A tryptophan on a β-strand, in the company of several phenylalanines and arginines, is the most distinctive residue of this site on the Tse2 ADP-ribosyltransferase toxin domain-containing protein from Gammaproteobacteria.

Target sequence: MKTIENLLISRGQLDRIYVGSLKLYLWRSLHKSSKSRNPFYPDFEEREIRAGVLRAPDVEVVKLENGVEVVKSVLGQGTSLFDRPGAFGESNWTYFEIPEGTEIPNGLIITKDSFNKRFNATHYSISPNYDMPKHQFIQLLDILARNAESRKRLLINV

The starting design was a helical minibinder of 90 residues, for which no reliable pose on the target was found.

Starting sequence: SDEIEEILEFLFANGPKGAPHIERQLEHMVERYRRELAAAGASEAILEEFERLLARFRRELAAADARGDHDEAIALFLDALRELNAIYRQ

The predicted pose of the binder on its target:
Amino acid sequence: MKTIENLLISRGQLDRIYVGSLKLYLWRSLHKSSKSRNPFYPDFEEREIRAGVLRAPDVEVVKLENGVEVVKSVLGQGTSLFDRPGAFGESNWTYFEIPEGTEIPNGLIITKDSFNKRFNATHYSISPNYDMPKHQFIQLLDILARNAESRKRLLINV
Amino acid sequence: SDEIEEILEFLFANGPKGAPHIERQLEHMVERYRRELAAAGASEAILEEFERLLARFRRELAAADARGDHDEAIALFLDALRELNAIYRQ
Repeated sequence: MKTIENLLISRGQLDRIYVGSLKLYLWRSLHKSSKSRNPFYPDFEEREIRAGVLRAPDVEVVKLENGVEVVKSVLGQGTSLFDRPGAFGESNWTYFEIPEGTEIPNGLIITKDSFNKRFNATHYSISPNYDMPKHQFIQLLDILARNAESRKRLLINV
Repeated sequence: SDEIEEILEFLFANGPKGAPHIERQLEHMVERYRRELAAAGASEAILEEFERLLARFRRELAAADARGDHDEAIALFLDALRELNAIYRQ
């Protein structure tokens, strides 16, 4: 099976692969204009936030003849995470935790991308590890969100 | 400047998938500025500067993307924004 994990293994880039139990603390930066019910959903479509400000889709989606939408598994596409909270400040962004030790459900992969000097943070991506129906990707992201919340509650009594 | 900072936040939030987004963002800004100046009666020579800016930017961005250099891609975008603003303020 062609997967992002196998692609990175074939390149000798094992240090970019995060599956199973997450080995570092990460944060999802969610723009306050988002209406998503789960902060870990990517933008599936381009949005114009206001005149002159575009937010591109985070993933490529193709629609099959039977109407099923498939999210493409592409390295670097997916829900954006950073290894620092507050990378973009508090005015337009809210930050959601994925604590170290959070279980990443099978079918998702988190990959290390690149350091961004302007925001002093390293970018990571939550991606489908292989092409999958959009509803399946959403289900896995719902599981991830519950796992992150459960881990957070275990670490902090709320 | 709030607009530009917010655009930069979105570009960096998109991470390494950014080259097509960076291109679309500059195209969107160029189209807006070109229309505003055309409505204000700007010369065809000024309007053609926008097309030359886009053509050069696309070439430079494609090269940076082929190298996988996201810092270069962002630097190219910032340079293009400075040039865009210079054309707009003529």

Every structure and every effect on binding described here was computed, not measured. A script chose swaps in the binder, and each variant was compared with the parent sequence, the best design up to that point.

## Variant 1: Phe10Leu

Phe10Leu, in the binder's first helix, was predicted to boost binding. A definite pose emerged, with the leucine resting against the target's His31, Arg55 and Trp93. The smaller, more flexible side chain may have fitted where a rigid ring could not, although there was no earlier pose to compare. The swap was kept.

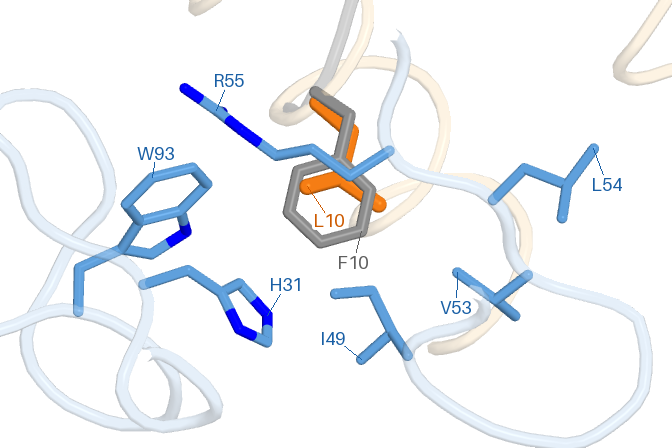
Phe10Leu beside the target's His31, Arg55 and Trp93, with the old side chain in gray, the new one in orange and target residues in blue. These views use one predicted model apiece and draw its polar contacts as dashes; only those that persist from model to model count as bonds in the text.

## Variant 2: Glu9Gln and His21Ala

With Glu9Gln in the first helix and His21Ala in the second, predicted affinity rose. Like the glutamate, Gln9 lay against the target's Phe88, Trp93 and Phe119 and hydrogen-bonded to Trp93, but it added a bond to the Phe88 backbone. A neutral amide can donate hydrogen bonds and is cheaper to bury than a carboxylate, which may have suited these aromatic surroundings.

His21 had packed against the target's Ala56 and Pro57, whereas alanine only grazed Ala56. Neither swap was tested alone, so the credit could not be divided. Both entered the parent sequence.

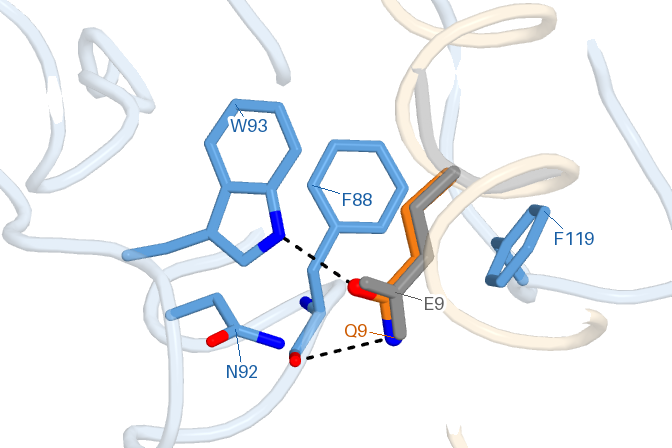
Glu9Gln with the target's Phe88, Asn92, Trp93 and Phe119.

## Variant 3: Phe12Ser

The first-helix swap Phe12Ser underperformed badly in silico. The phenylalanine had nestled among the target's Phe82, Phe88, Asn116, Phe119, Ala121 and His123, and with serine no dependable pose remained. A small polar side chain presumably could not fill this largely aromatic pocket. Phe12 was retained.

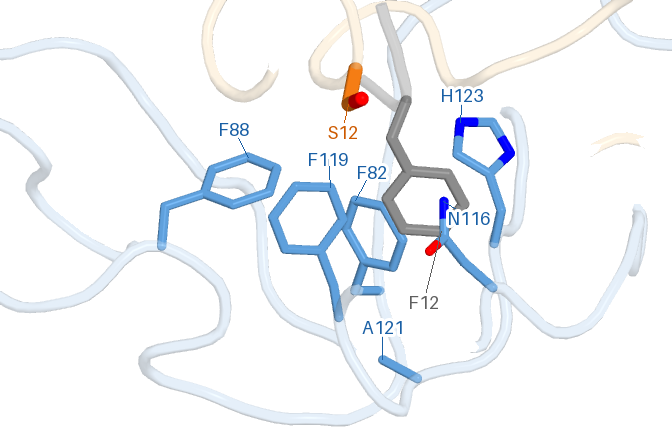
Phe12Ser among the target's Phe82, Phe88, Asn116, Phe119, Ala121 and His123.

## Variant 4: Leu8Phe

Leu8Phe was predicted to diminish binding sharply. The leucine, on the first helix, had packed against the target's Arg118, while the ring only brushed Arg118 and Phe119. The binder shifted, gaining contacts with the target's Ile49 but losing hydrogen bonds to His31 and the Phe88 backbone. The extra bulk seemed to have unseated the helix, and leucine stayed.

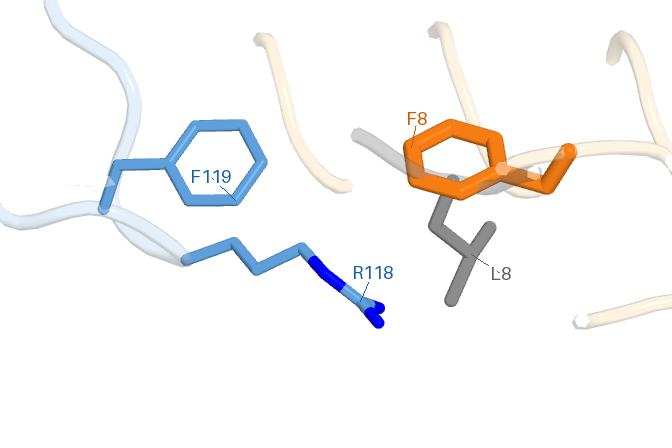
Leu8Phe next to the target's Arg118 and Phe119.

## Variant 5: Ile7Ala

Predicted affinity fell steeply with Ile7Ala. This first-helix isoleucine had leaned on the target's Val53, and the alanine variant could not be placed with confidence. Although alanine favors helices, its methyl group was probably too short to maintain that hydrophobic contact. The swap was discarded.

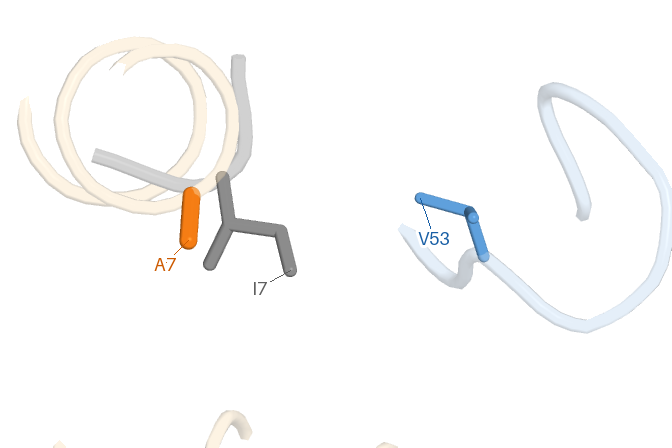
Ile7Ala opposite the target's Val53.

## Variant 6: Glu3Met

Glu3Met, near the start of the first helix, strongly outperformed the parent sequence in silico. The glutamate had lain against the target's Val53, whereas methionine packed on Arg50. The binder's Ile7 now reached Arg50 too, and its Glu5 and Leu8 met the target's Phe119. Hydrogen bonds to the target's His31 and Phe88 were lost, as was the packing of binder Leu10 on Arg55.

An arginine offers a hydrocarbon stem as well as a charge, and methionine may have used that surface to settle the helix more favorably. Met3 joined the parent sequence.

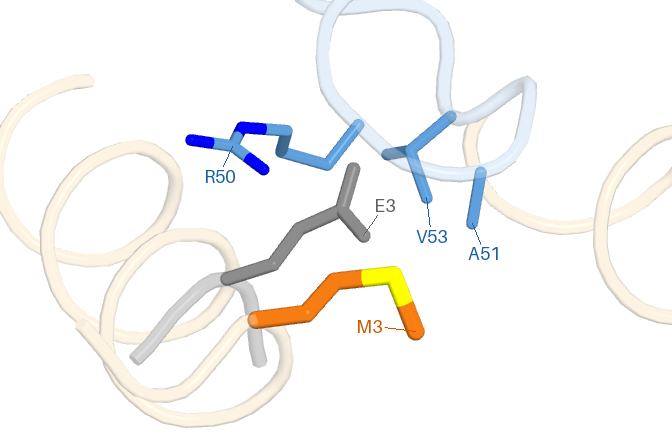
Glu3Met with the target's Arg50, Ala51 and Val53.

## Variant 7: Gly15Ser

Gly15Ser, in the loop after the first helix, was predicted to diminish binding greatly. The glycine had made only glancing contact with the target's Gly76, Ser80 and His123, yet replacing it left no trustworthy pose. Glycine can adopt backbone angles that are costly for other residues, so its value may have lain in shaping the turn. It was retained.

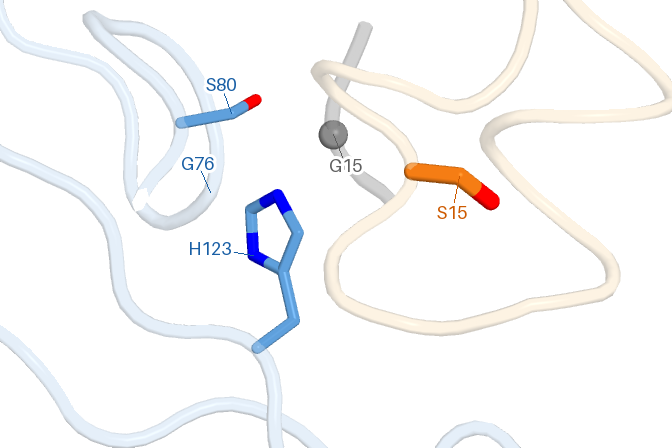
Gly15Ser near the target's Gly76, Ser80 and His123.

## Variant 8: Phe12His and Gly15Ser

Combining Phe12His with Gly15Ser made predicted affinity fall a long way. No reliable pose was found, so neither the pocket contacts of binder Phe12 nor the light touches of Gly15 could be traced. Gly15Ser had already done this alone, leaving the histidine's share uncertain. Neither swap was kept.

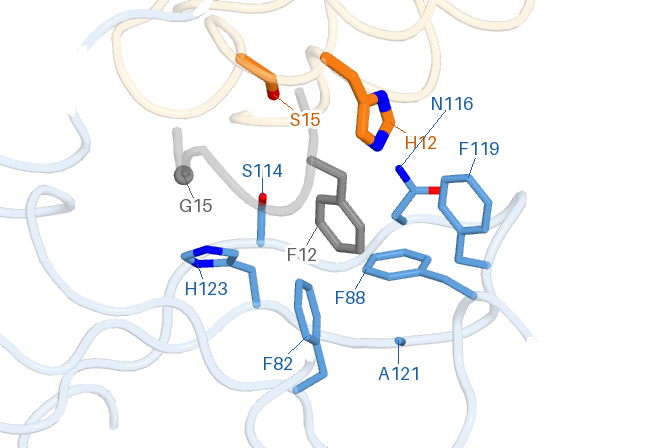
Phe12His and Gly15Ser laid onto the parent sequence's pose, with the target's Phe82, Phe88, Phe119 and His123.

## Variant 9: Phe12His

On its own, Phe12His underperformed severely in silico. Again there was no convincing pose. Histidine preserves a flat ring, but one smaller and more polar than phenylalanine's. Together with the serine result, this suggested that the pocket lined by the target's Phe82, Phe88 and Phe119 needed a large nonpolar occupant. The parent sequence stood.

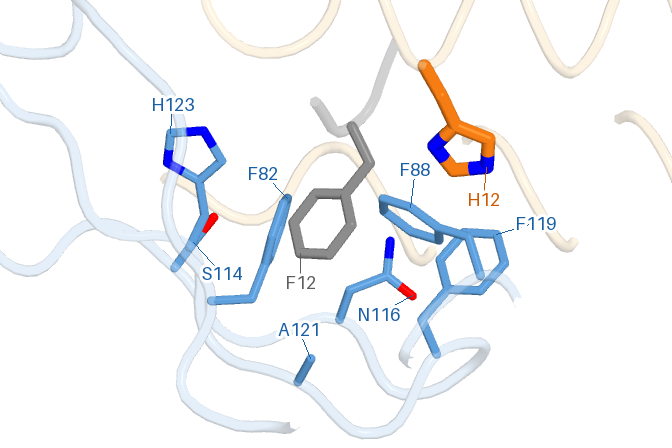
Phe12His laid onto the parent sequence's pose, amid the target's Phe82, Phe88, Phe119 and His123.

## Variant 10: Asn14Ser

Asn14Ser, at the end of the first helix, was predicted to diminish binding substantially. The asparagine had packed on the target's Arg55 and hydrogen-bonded to Asp58 and the Ala56 backbone. Serine, apparently too short to bridge these partners, made only faint contacts. Farther away, the binder's Met3 and Ile7 lost their hold on the target's Arg50. The swap was dropped.

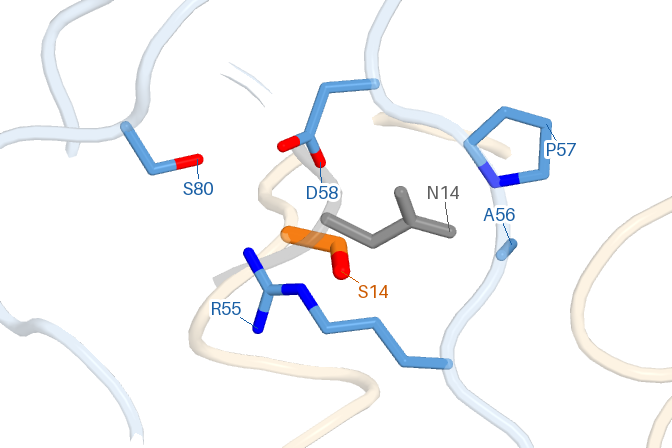
Asn14Ser beside the target's Arg55, Ala56, Asp58 and Ser80.

## Variant 11: Leu10His and Gly15Ser

The variant carrying Leu10His and Gly15Ser fell far below the parent sequence in predicted affinity. His10 kept the leucine's packing on the target's His31, Ile49 and Trp93 and its backbone bond to Arg55. Residue 15, previously in loose contact, formed backbone hydrogen bonds to the target's Ser80 and His123.

However, the pose moved, and binder Phe12 lost touch with the target's Phe82 and Asn116. The new bonds evidently did not compensate, though blame could not be apportioned between the swaps. Both were set aside.

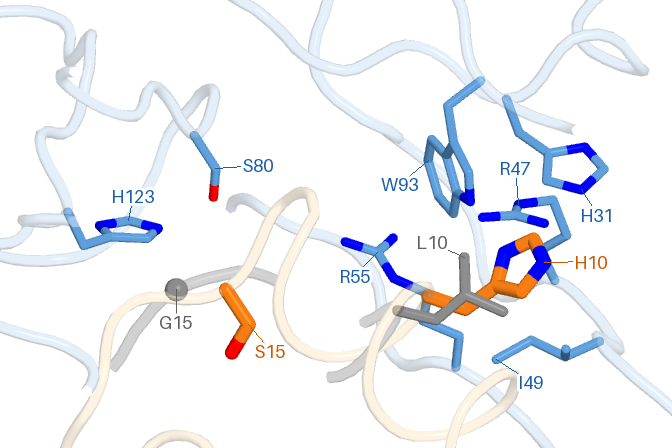
Leu10His and Gly15Ser with the target's His31, Ile49, Arg55, Ser80, Trp93 and His123.

## Variant 12: Phe12His and Gly18Arg

Phe12His paired with the loop swap Gly18Arg underperformed by a wide margin in silico. The binder's Gly18 had made no consistent contact with the target, and the variant had no secure pose in which to examine the arginine. Phe12His alone sufficed for such a result, so Gly18Arg could be said only to have provided no rescue. Neither was carried forward.

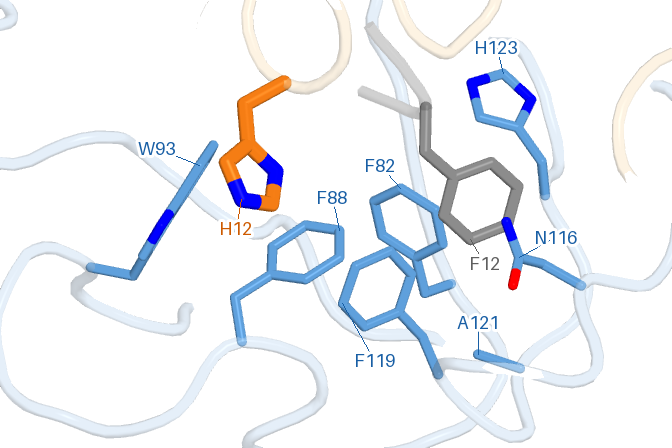
Phe12His laid onto the parent sequence's pose, with the target's Phe82, Phe88, Trp93 and Phe119.

## Variant 13: Asn14Gln

Lengthening the amide through Asn14Gln was predicted to diminish binding markedly. Glutamine preserved the contacts with the target's Arg55, Ala56 and Asp58 and added a backbone bond to His123, so the local contacts did not explain the result. Elsewhere, the binder's Glu5 and Leu8 left the target's Phe119, and binder Phe12 left Phe82. With serine also disfavored, asparagine's length may have been what held the helix in register, and it stayed.

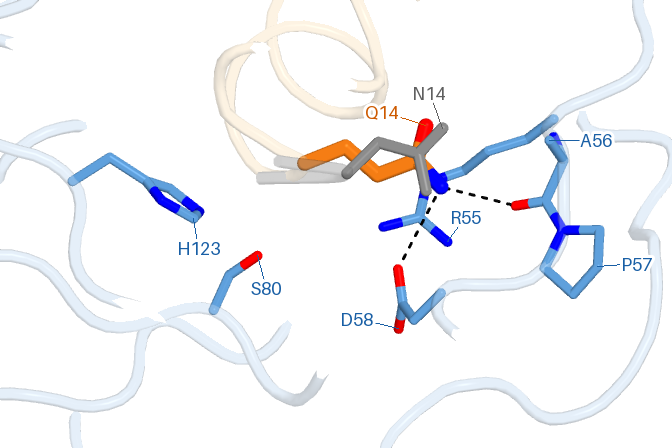
Asn14Gln near the target's Arg55, Ala56, Asp58 and His123.

## Variant 14: Leu10His

Predicted affinity fell sharply when Leu10His was tried alone. Histidine kept the leucine's target partners, His31, Ile49, Arg55 and Trp93, but the pose shifted. The binder's Leu11, Phe12 and Ala13 lost contact with the target's Val53, Ala121 and Phe82, respectively. Since phenylalanine had also fared worse here, the position appeared to prefer a branched aliphatic side chain to a ring. Leu10 remained.

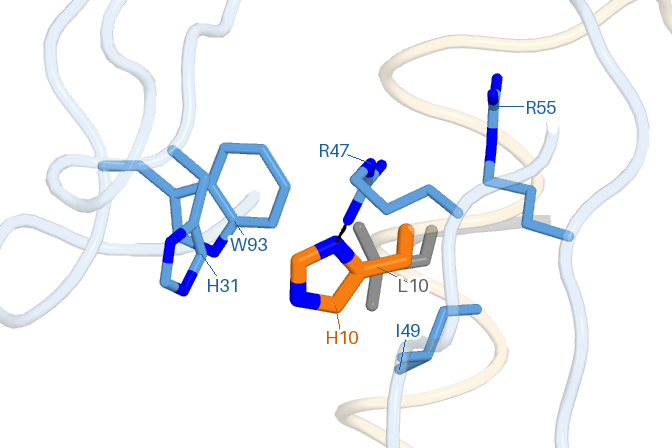
Leu10His among the target's His31, Ile49, Arg55 and Trp93.

## Variant 15: Ile7Gln

Ile7Gln underperformed heavily in silico. Isoleucine had packed on the target's Arg50 and Val53, while glutamine merely skimmed Gly52 and Val53. The binder's Met3 also lost the target's Arg50, and Leu10 lost its backbone bond to Arg55. Alanine had lacked size and glutamine was polar, which together pointed to a need for hydrophobic bulk. The swap was rejected.

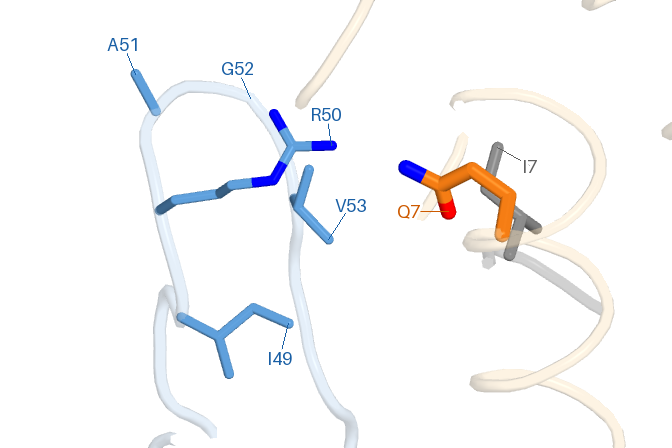
Ile7Gln facing the target's Arg50, Gly52 and Val53.

## Variant 16: Asp71Tyr

In the fourth helix, Asp71Tyr was predicted to diminish binding considerably. The aspartate had lightly touched the target's Ser114 and Asn116, and tyrosine touched Phe115 and Asn116 just as lightly, which explained little. The distant contacts of binder Met3 and Ile7 with the target's Arg50 disappeared, hinting at a broader adjustment. Asp71 was kept.

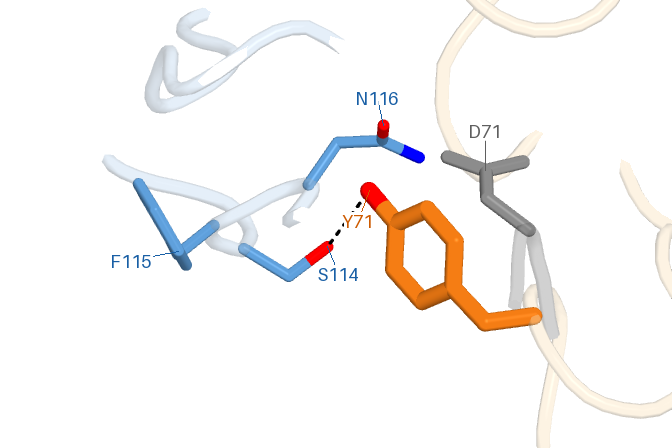
Asp71Tyr beside the target's Ser114, Phe115 and Asn116.

## The resulting design

Variant 6, carrying Glu3Met, Glu9Gln, Phe10Leu and His21Ala, was the best overall. It far outperformed the starting design in silico and had a confidently modelled interface.

Final sequence: SDMIEEILQLLFANGPKGAPAIERQLEHMVERYRRELAAAGASEAILEEFERLLARFRRELAAADARGDHDEAIALFLDALRELNAIYRQ

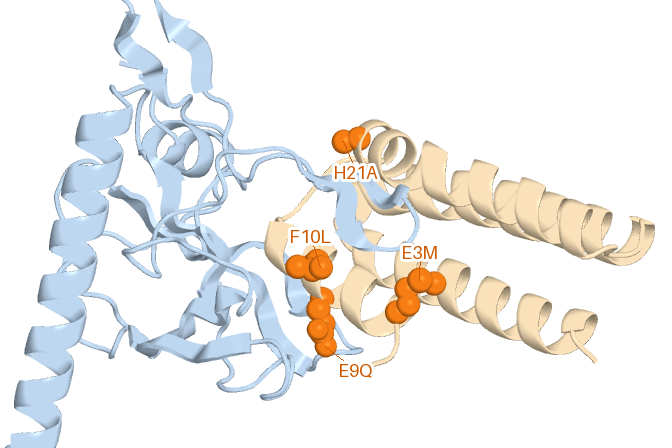
The final complex, with the target in pale blue, the binder in pale orange and the side chains that differ from the start as orange spheres.

## What the target asks of a binder

The predictions favored an interface carried by the binder's first helix. Phe12 supplied a large nonpolar ring for the target's aromatic pocket, and Leu10 an aliphatic side chain beside His31, Ile49 and Trp93. Met3 and Ile7 laid hydrophobic surface on the target's Arg50, with Ile7 also covering Val53, while Leu8 met Arg118 and Phe119.

Among polar residues, the predictions favored the short amide of Asn14 facing the target's Ala56 and Asp58, followed by glycine at binder position 15. Gln9 suited the target's Trp93, though it was introduced only alongside Ala21. Untested modelled support came from the second helix against the target's Ala51, Val53 and Leu54, and from salt bridges joining binder Glu6 to Arg50, Glu72 to Lys117, and Glu5 and Asp79 to Arg118.

The predictions argued against small or polar replacements at binder positions 7 and 12, rings at 8, 10 and 71, a shorter or longer side chain at 14, and serine at 15. They favored keeping the whole helix seated over adding an individual hydrogen bond.